# Fitting a minibinder to ribonuclease T1

How does a small helical protein grip a surface that mixes oily side chains, charged groups and exposed backbone? Nonpolar groups gain from being covered, while polar ones need new partners to replace the water they lose. That is the problem posed by this site on ribonuclease T1 from Sordariales.

Target sequence: MMKLLLGLAAHASTLSVFASPHPSQASTAAGDNITPSNWTCGTHAYASWETSQAASLGYSLLQSSEYNGNYPHEFLNREGFNFDTDPPYYEYPILPGSSYTGGSPGPDRVIFDIDGILDGLITHTGASGNDFVACTEKTITVA

Starting minibinder, 63 residues: PLTVEQVQELMEVAFGIEVSADEIKKFKSFDDFLDFTRRQKPAVADNPEQRAELRKIWDKYKR

The predicted pose of the binder on its target:
Amino acid sequence: MMKLLLGLAAHASTLSVFASPHPSQASTAAGDNITPSNWTCGTHAYASWETSQAASLGYSLLQSSEYNGNYPHEFLNREGFNFDTDPPYYEYPILPGSSYTGGSPGPDRVIFDIDGILDGLITHTGASGNDFVACTEKTITVA
Amino acid sequence: PLTVEQVQELMEVAFGIEVSADEIKKFKSFDDFLDFTRRQKPAVADNPEQRAELRKIWDKYKR
């Protein structure tokens, strides 16, 4: 019944919300901050460049109406994750050590919005059935 | 400027690259830093967007 309040307890996110200065994304902040995040999904660890690359690939395919396997496709957010951007959302597989180009998607996904903004990572690992749970984010800010 | 320890943490979080403080101290130029990164993860060093991030780290380290 109640929506999952993802992110409220995990991180207050009082940290800077400035976007990374990636060439594919507009920065909304002064350009001196470096705020990478890594993520852990079960036993899988993903560096910031890996999550950015997976989201960028999924977004590029979305823009060209192309697919690797069944991805990307709309993620309806039935679990009620609290993302910073508005729907619609899309999911694309992320694999340890390689890009997803078809075949088994594994348990882990990047979630991004219609503009290609990464909202977070989710995983089947540790969830019931075909459900997802949020992966754990670690963000650092270096001014 | 960034400390050696901050560079070390950034390399791990941003790129998944372990690098010792001693190794960082030996880099004499951005090209040295980039060559090390390429040996560890060519996909990072050969990607223009990630190379730009490496440049930002280097410039802040040598500021």
């Amino acid at each position: 019944m109640m929506k999952l309040l993802l992110g409220l307890a995990a991180h207050a996110s009082t940290l800077s919300v400035f976007a990374s200065p990636h060439p594919s994304q507009a920065s909304t902040a002064a350009g001196d901050n470096i705020t990478p995040s890594n993520w852990t999904c079960g036993t899988h660890a993903y560096a910031s460049w890996e999550t950015s690359q997976a989201a960028s690939l999924g977004y590029s395919l979305l823009q060209s109406s192309e697919y690797n396997g069944n991805y990307p496709h709309e993620f309806l957010n039935r679990e009620g994750f609290n993302f910073d951007t508005d729907p619609p959302y899309y999911e694309y597989p992320i694999l340890p050590g390689s890009s997803y180009t078809g075949g088994s998607p594994g348990p882990d996904r990047v979630i991004f919005d219609i503009d290609g903004i990464l909202d977070g990572l989710i995983t089947h690992t540790g969830a019931s059935g075909n459900d997802f749970v949020a992966c754990t984010e670690k963000t650092i800010t270096v001014a | 400027p960034l400390t050696v320890e901050q560079v070390q943490e950034l390399m791990e979080v941003a790129f998944g690259i372990e690098v010792s403080a001693d190794e960082i101290k030996k880099f004499k130029s951005f090209d040295d830093f980039l060559d090390f990164t390429r040996r560890q993860k060519p996909a990072v060093a050969d990607n223009p967007e990630q190379r730009a991030e490496l440049r930002k780290i280097w410039d802040k380290y040598k500021r």

Every structure and every effect on binding here is computed, not measured.

The binder's first helix lies against target Ile34, Pro36, Ile140 and Val142 and forms backbone hydrogen bonds with target Ser48 and Trp49. Residues in and around its fourth and fifth helices gather at that tryptophan. Each design makes two swaps in the parent sequence, meaning the best design so far. Residues belong to the binder unless marked as the target's.

## 1. Leu10 and Lys56

Problem: What happens with p.Leu10Ser in helix 1 and p.Lys56Tyr in helix 5?

Solution: Predicted binding is greatly reduced. Leu10 nestles among target Ile34, Pro36, Ile140 and Val142, whereas Lys56 only grazes target Gly31 and Ile34. The variant has no reliable placement. Small, polar serine probably cannot cover the oily patch, although the tyrosine may contribute to the loss.

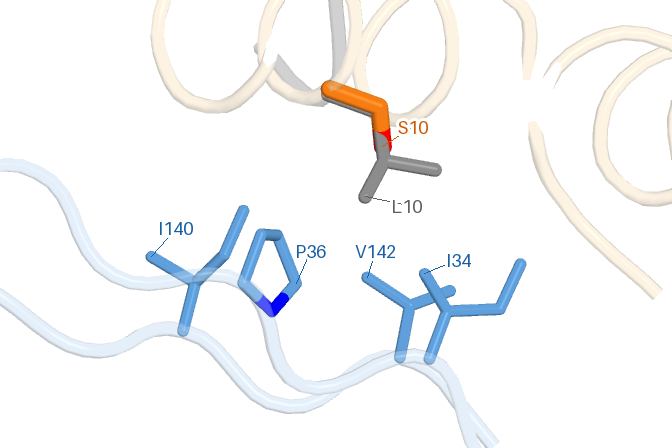
The p.Leu10Ser swap overlaid on the parent pose, with the old side chain gray, the new one orange, and target Ile34, Pro36, Ile140 and Val142 blue. The close-ups each come from a single predicted structure, whose polar contacts are dashed; only those that persist from model to model count as bonds in the text.

## 2. Lys41 and Ala43

Problem: How do p.Lys41Tyr in a loop and p.Ala43Phe in helix 4 fare?

Solution: They come out far behind in the prediction. Both original residues rest against target Trp49. Aromatic rings can stack on tryptophan, but no convincing complex emerges, perhaps because two rigid rings crowd this corner.

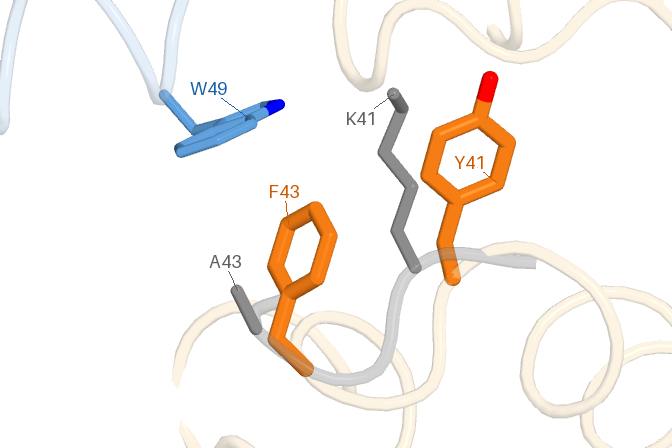
The p.Lys41Tyr and p.Ala43Phe swaps beside target Trp49.

## 3. Val13 and Gln50

Problem: What follows from p.Val13Ala in helix 1 and p.Gln50Phe in helix 5?

Solution: The pair is expected to reduce affinity. Val13 contacts target Pro36, Ser37, Asn38 and Ile140, and Gln50 leans on target Trp49. Alanine would fill less of valine's space, but with the new pose uncertain, either swap could be responsible.

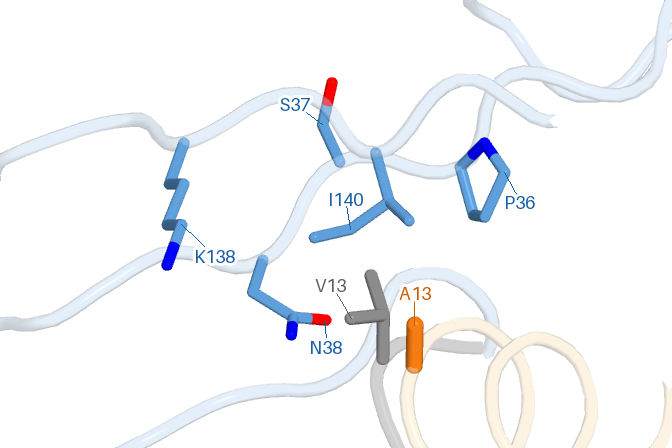
The p.Val13Ala swap with target Pro36, Ser37, Asn38, Lys138 and Ile140.

## 4. Phe15 and Arg51

Problem: Do p.Phe15Tyr in helix 1 and p.Arg51Lys in helix 5 make a difference?

Solution: They are predicted to weaken binding. Phe15 lies against target Trp49 and hydrogen-bonds to it through the backbone, while Arg51 has no lasting target contact. That makes tyrosine's added hydroxyl the likelier cause, though there is no dependable pose to confirm it.

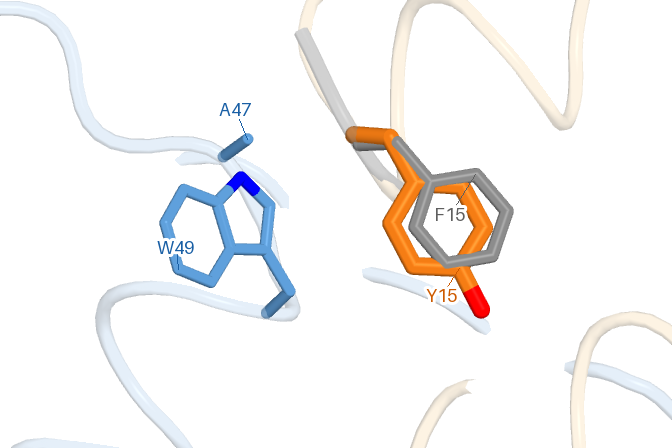
The p.Phe15Tyr swap near target Ala47 and Trp49.

## 5. Leu10 and Gln50

Problem: What about p.Leu10Gln with p.Gln50Met?

Solution: The result is a large predicted loss, with no settled binding mode. Glutamine would bring a polar amide to the nonpolar patch that Leu10 covers. Methionine also alters a contact with target Trp49, but the parallel with serine suggests that position 10 needs a hydrophobic side chain.

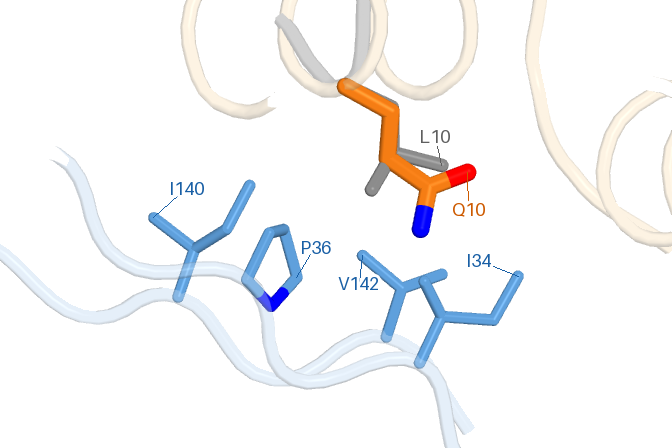
The p.Leu10Gln swap overlaid on the parent pose, with target Ile34, Pro36, Ile140 and Val142.

## 6. Glu12 and Ile57

Problem: Where do p.Glu12Leu in helix 1 and p.Ile57His in helix 5 lead?

Solution: Predicted binding falls sharply. Glu12 only brushes target Ala47, as Ile57 does target Ile34, and the variant cannot be placed reliably. Such light contacts do not explain the loss.

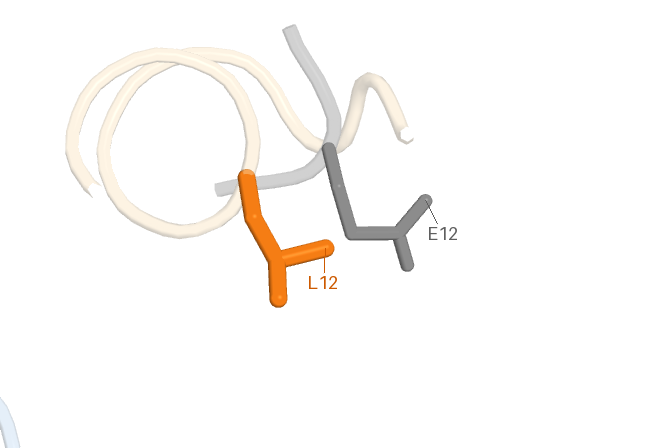
The p.Glu12Leu swap, with no target residue near enough to draw.

## 7. Ala43 and Asn47

Problem: What is the effect of p.Ala43Gln in helix 4 and p.Asn47Ser in the following loop?

Solution: This design comes out ahead in the prediction. Gln43 keeps alanine's contact with target Trp49, while Ser47 gives up asparagine's faint touch on target Gln53. Glutamine's longer, flexible side chain may fit the ring better, but the contacts do not establish which swap helps. Both enter the parent sequence.

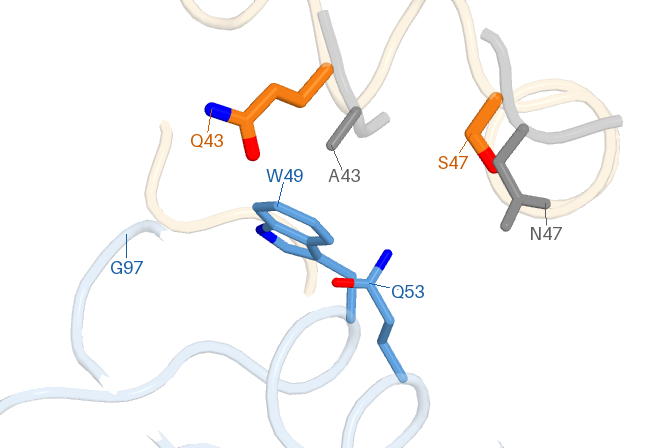
The p.Ala43Gln and p.Asn47Ser swaps with target Trp49, Gln53 and Gly97.

## 8. Val13 and Gln43

Problem: How does the new parent sequence respond to p.Val13Leu and p.Gln43Leu?

Solution: Predicted binding is reduced. Leu13 keeps the backbone hydrogen bond to target Ser48 and reaches target Lys138 and Thr139, but leaves target Ser37. Leu43 still meets target Trp49. Elsewhere, Lys56 gains contact with target Ile34, while Lys60 no longer rests on target Asp32. The leucines may shift the fit, so added hydrophobic surface need not help.

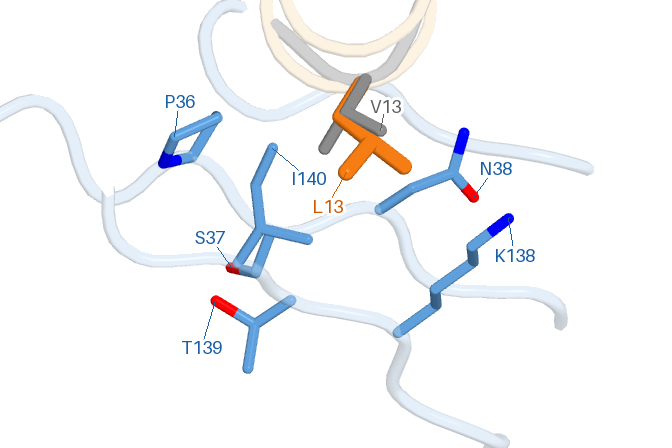
The p.Val13Leu swap with target Pro36, Ser37, Asn38, Lys138, Thr139 and Ile140.

## 9. Val13 and Ala14

Problem: What do the neighbouring helix 1 swaps p.Val13Phe and p.Ala14Lys do?

Solution: They are expected to reduce affinity greatly. Both original residues touch target Pro36 and bond backbone to backbone with target Ser48, and Ala14 also does so with target Trp49. No trustworthy pose remains. Bulky side chains plausibly prevent the close approach those bonds require.

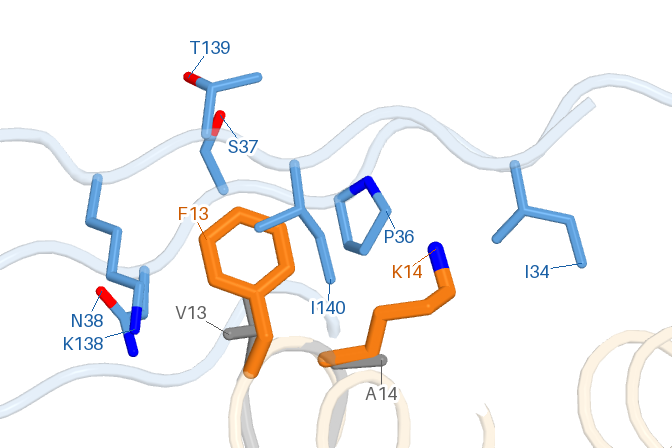
The p.Val13Phe and p.Ala14Lys swaps overlaid on the parent pose, with target residues including Ile34, Pro36, Asn38 and Ile140.

## 10. Val44 and Gln50

Problem: How does p.Val44Arg in helix 4 combine with p.Gln50Met?

Solution: The design lands far behind in the prediction, with its placement unresolved. Val44 and Gln50 both sit against target Trp49, where long, charged arginine may fit poorly. Methionine also appears in design 5, however, and could share responsibility for both losses.

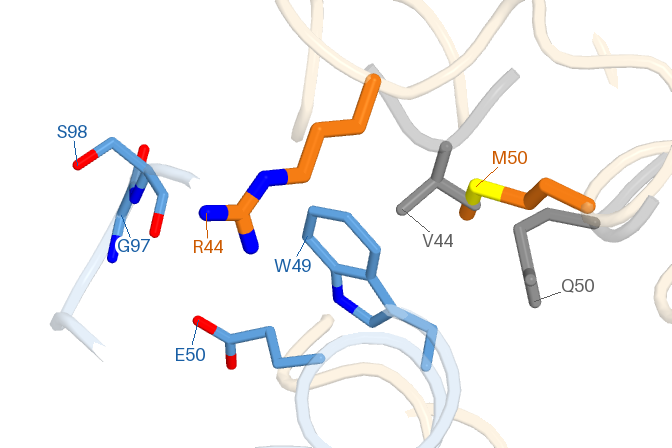
The p.Val44Arg and p.Gln50Met swaps overlaid on the parent pose, with target Trp49, Glu50, Gly97 and Ser98.

## 11. Glu9 and Val44

Problem: What comes of p.Glu9Arg in helix 1 and p.Val44Ala?

Solution: A large predicted loss follows. Glu9 forms a salt bridge with target Lys138 and lies along target Ile140. Arginine would replace attraction with repulsion, while alanine would offer target Trp49 less surface than Val44 does. Both explanations are inferences, since the variant's pose is uncertain.

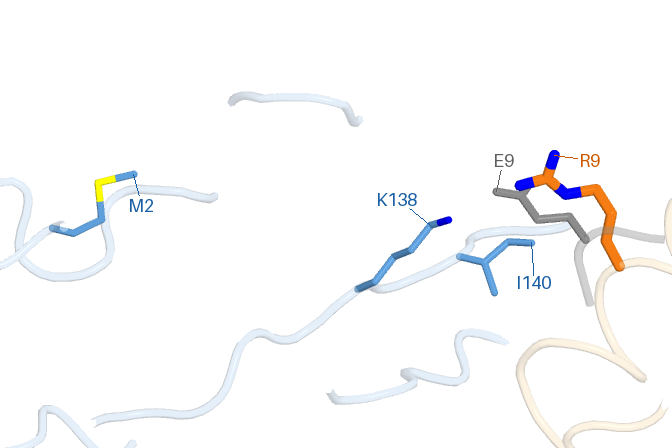
The p.Glu9Arg swap with target Met2, Lys138 and Ile140.

## 12. Glu23 and Glu53

Problem: What happens with p.Glu23Thr in helix 2 and p.Glu53Leu in helix 5?

Solution: The pair is predicted to strengthen binding. Neither glutamate has a steady target contact, nor does Thr23, but Leu53 settles against target Ile34. Lys56 also gains contacts with target Asp32 and Ile34. Leucine probably extends the hydrophobic interface, though an indirect effect of threonine cannot be excluded. Both swaps join the parent sequence.

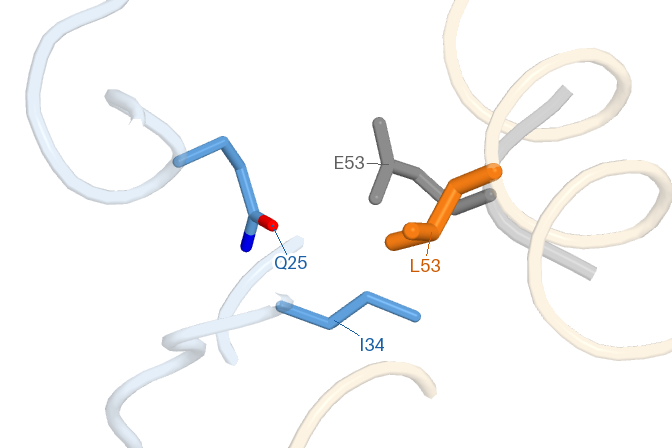
The p.Glu53Leu swap with target Gln25 and Ile34.

## 13. Glu9 and Ile57

Problem: How do p.Glu9Val and p.Ile57Phe fare?

Solution: Expected affinity drops steeply, and no clear pose emerges. Valine cannot make glutamate's salt bridge with target Lys138. Phenylalanine may also be too bulky where Ile57 skims target Ile34.

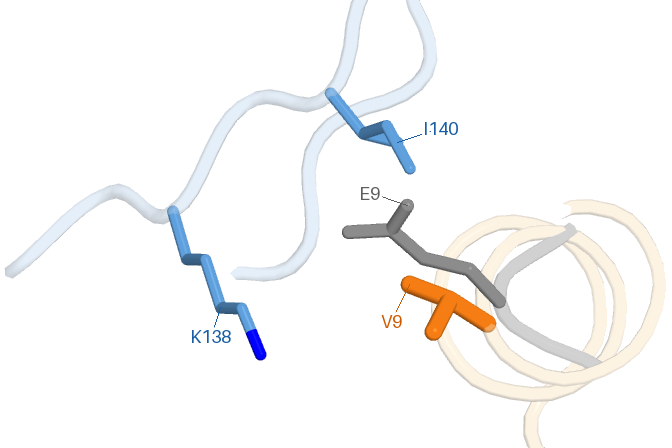
The p.Glu9Val swap beside target Lys138 and Ile140.

## 14. Glu9 and Phe15

Problem: What is the effect of p.Glu9Asp with p.Phe15Val?

Solution: Together they are predicted to weaken binding greatly. Asp9 keeps the negative charge but loses the bridge to target Lys138 and scarcely reaches target Ile140, presumably because it is one carbon shorter. Val15 retains the backbone hydrogen bond to target Trp49, yet neighbouring Ala14 loses its bond to target Ser48. Either swap could have disturbed the helix's seating.

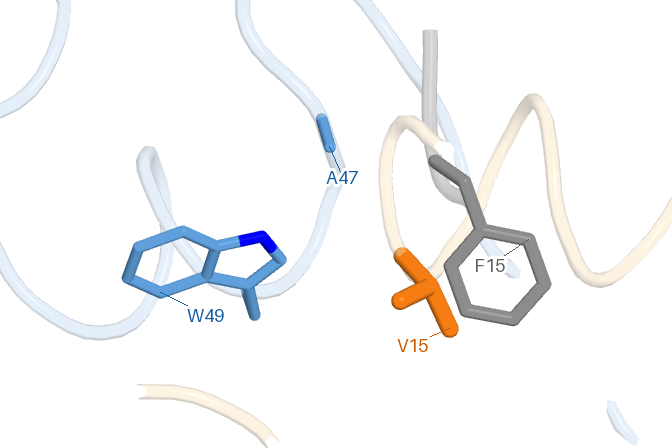
The p.Phe15Val swap near target Ala47 and Trp49.

## 15. Glu12 and Leu53

Problem: Where do p.Glu12Met and p.Leu53Val leave the design?

Solution: It comes out behind in the prediction. Met12, like glutamate, hardly meets target Ala47, while Val53 loses leucine's contact with target Ile34. Valine is hydrophobic but apparently too short, which supports the reading of design 12 without isolating it.

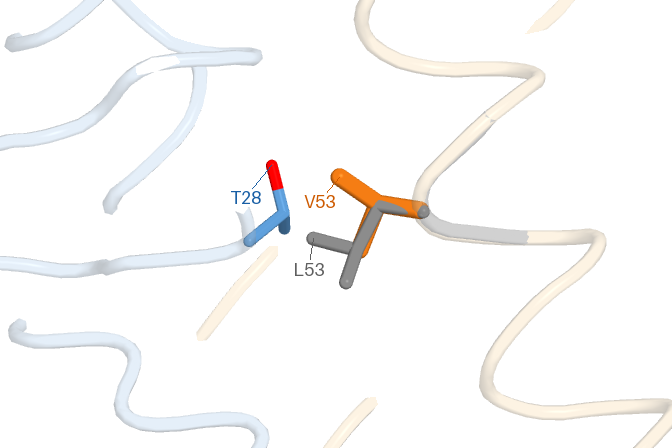
The p.Leu53Val swap, with the parent binder overlaid on the new pose and target Thr28 drawn.

## 16. Leu2 and Ala14

Problem: What follows from p.Leu2Ile in the opening loop and p.Ala14Asn?

Solution: Predicted binding is much reduced, and the binder has no credible placement. Leu2 touches target Val142, so altered branching could matter. The likelier cause is asparagine crowding the spot where Ala14 meets target Pro36, as lysine may in design 9.

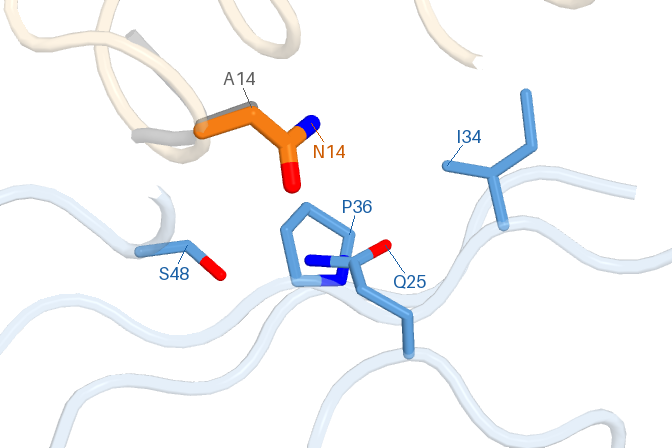
The p.Ala14Asn swap overlaid on the parent pose, with target Gln25, Ile34, Pro36 and Ser48.

## What this target wants

Design 12 is the best overall, far ahead of the start in the prediction. It carries p.Glu23Thr, p.Ala43Gln, p.Asn47Ser and p.Glu53Leu, and its interface is modelled with confidence.

Final sequence: PLTVEQVQELMEVAFGIEVSADTIKKFKSFDDFLDFTRRQKPQVADSPEQRALLRKIWDKYKR

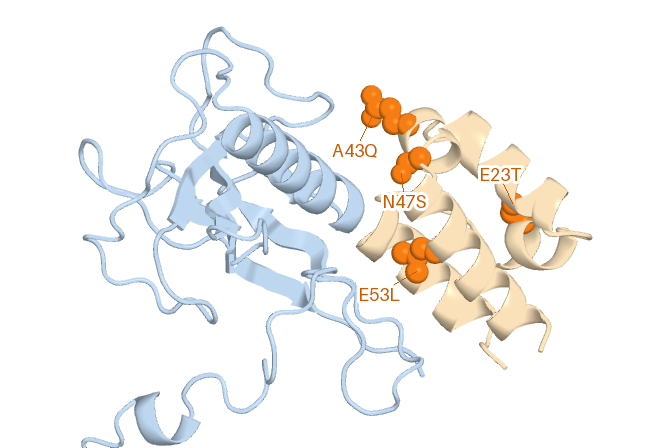
The final complex, with the target pale blue, the binder pale orange and side chains that differ from the start shown as orange spheres.

Because the swaps come in pairs, preferences at single positions remain inferences. On helix 1, the predictions favor glutamate at position 9, with the charge and reach for target Lys138, and leucine at 10 to cover the hydrophobic patch, flanked by Leu2. Compact Val13 and small Ala14 suit the backbone pairing at target Ser48 and Trp49, with Phe15 alongside.

Around target Trp49, they favor Lys41, Gln43, Val44 and Gln50, a largely polar set whose carbon chains can rest on the ring. On helix 5, they favor a hydrophobic side chain at 53 long enough to reach target Ile34, with Lys56 and Lys60 forming salt bridges to target Asp32.

The predictions argue against polar residues at 10, a shortened, neutral or positive side chain at 9, resizing 13, enlarging 14, and replacing Phe15 or Ile57. They also disfavor the aromatic and oily swaps tried around target Trp49. Added hydrophobic surface looks most useful beside target Ile34, where it extends the interface and leaves helix 1 in place.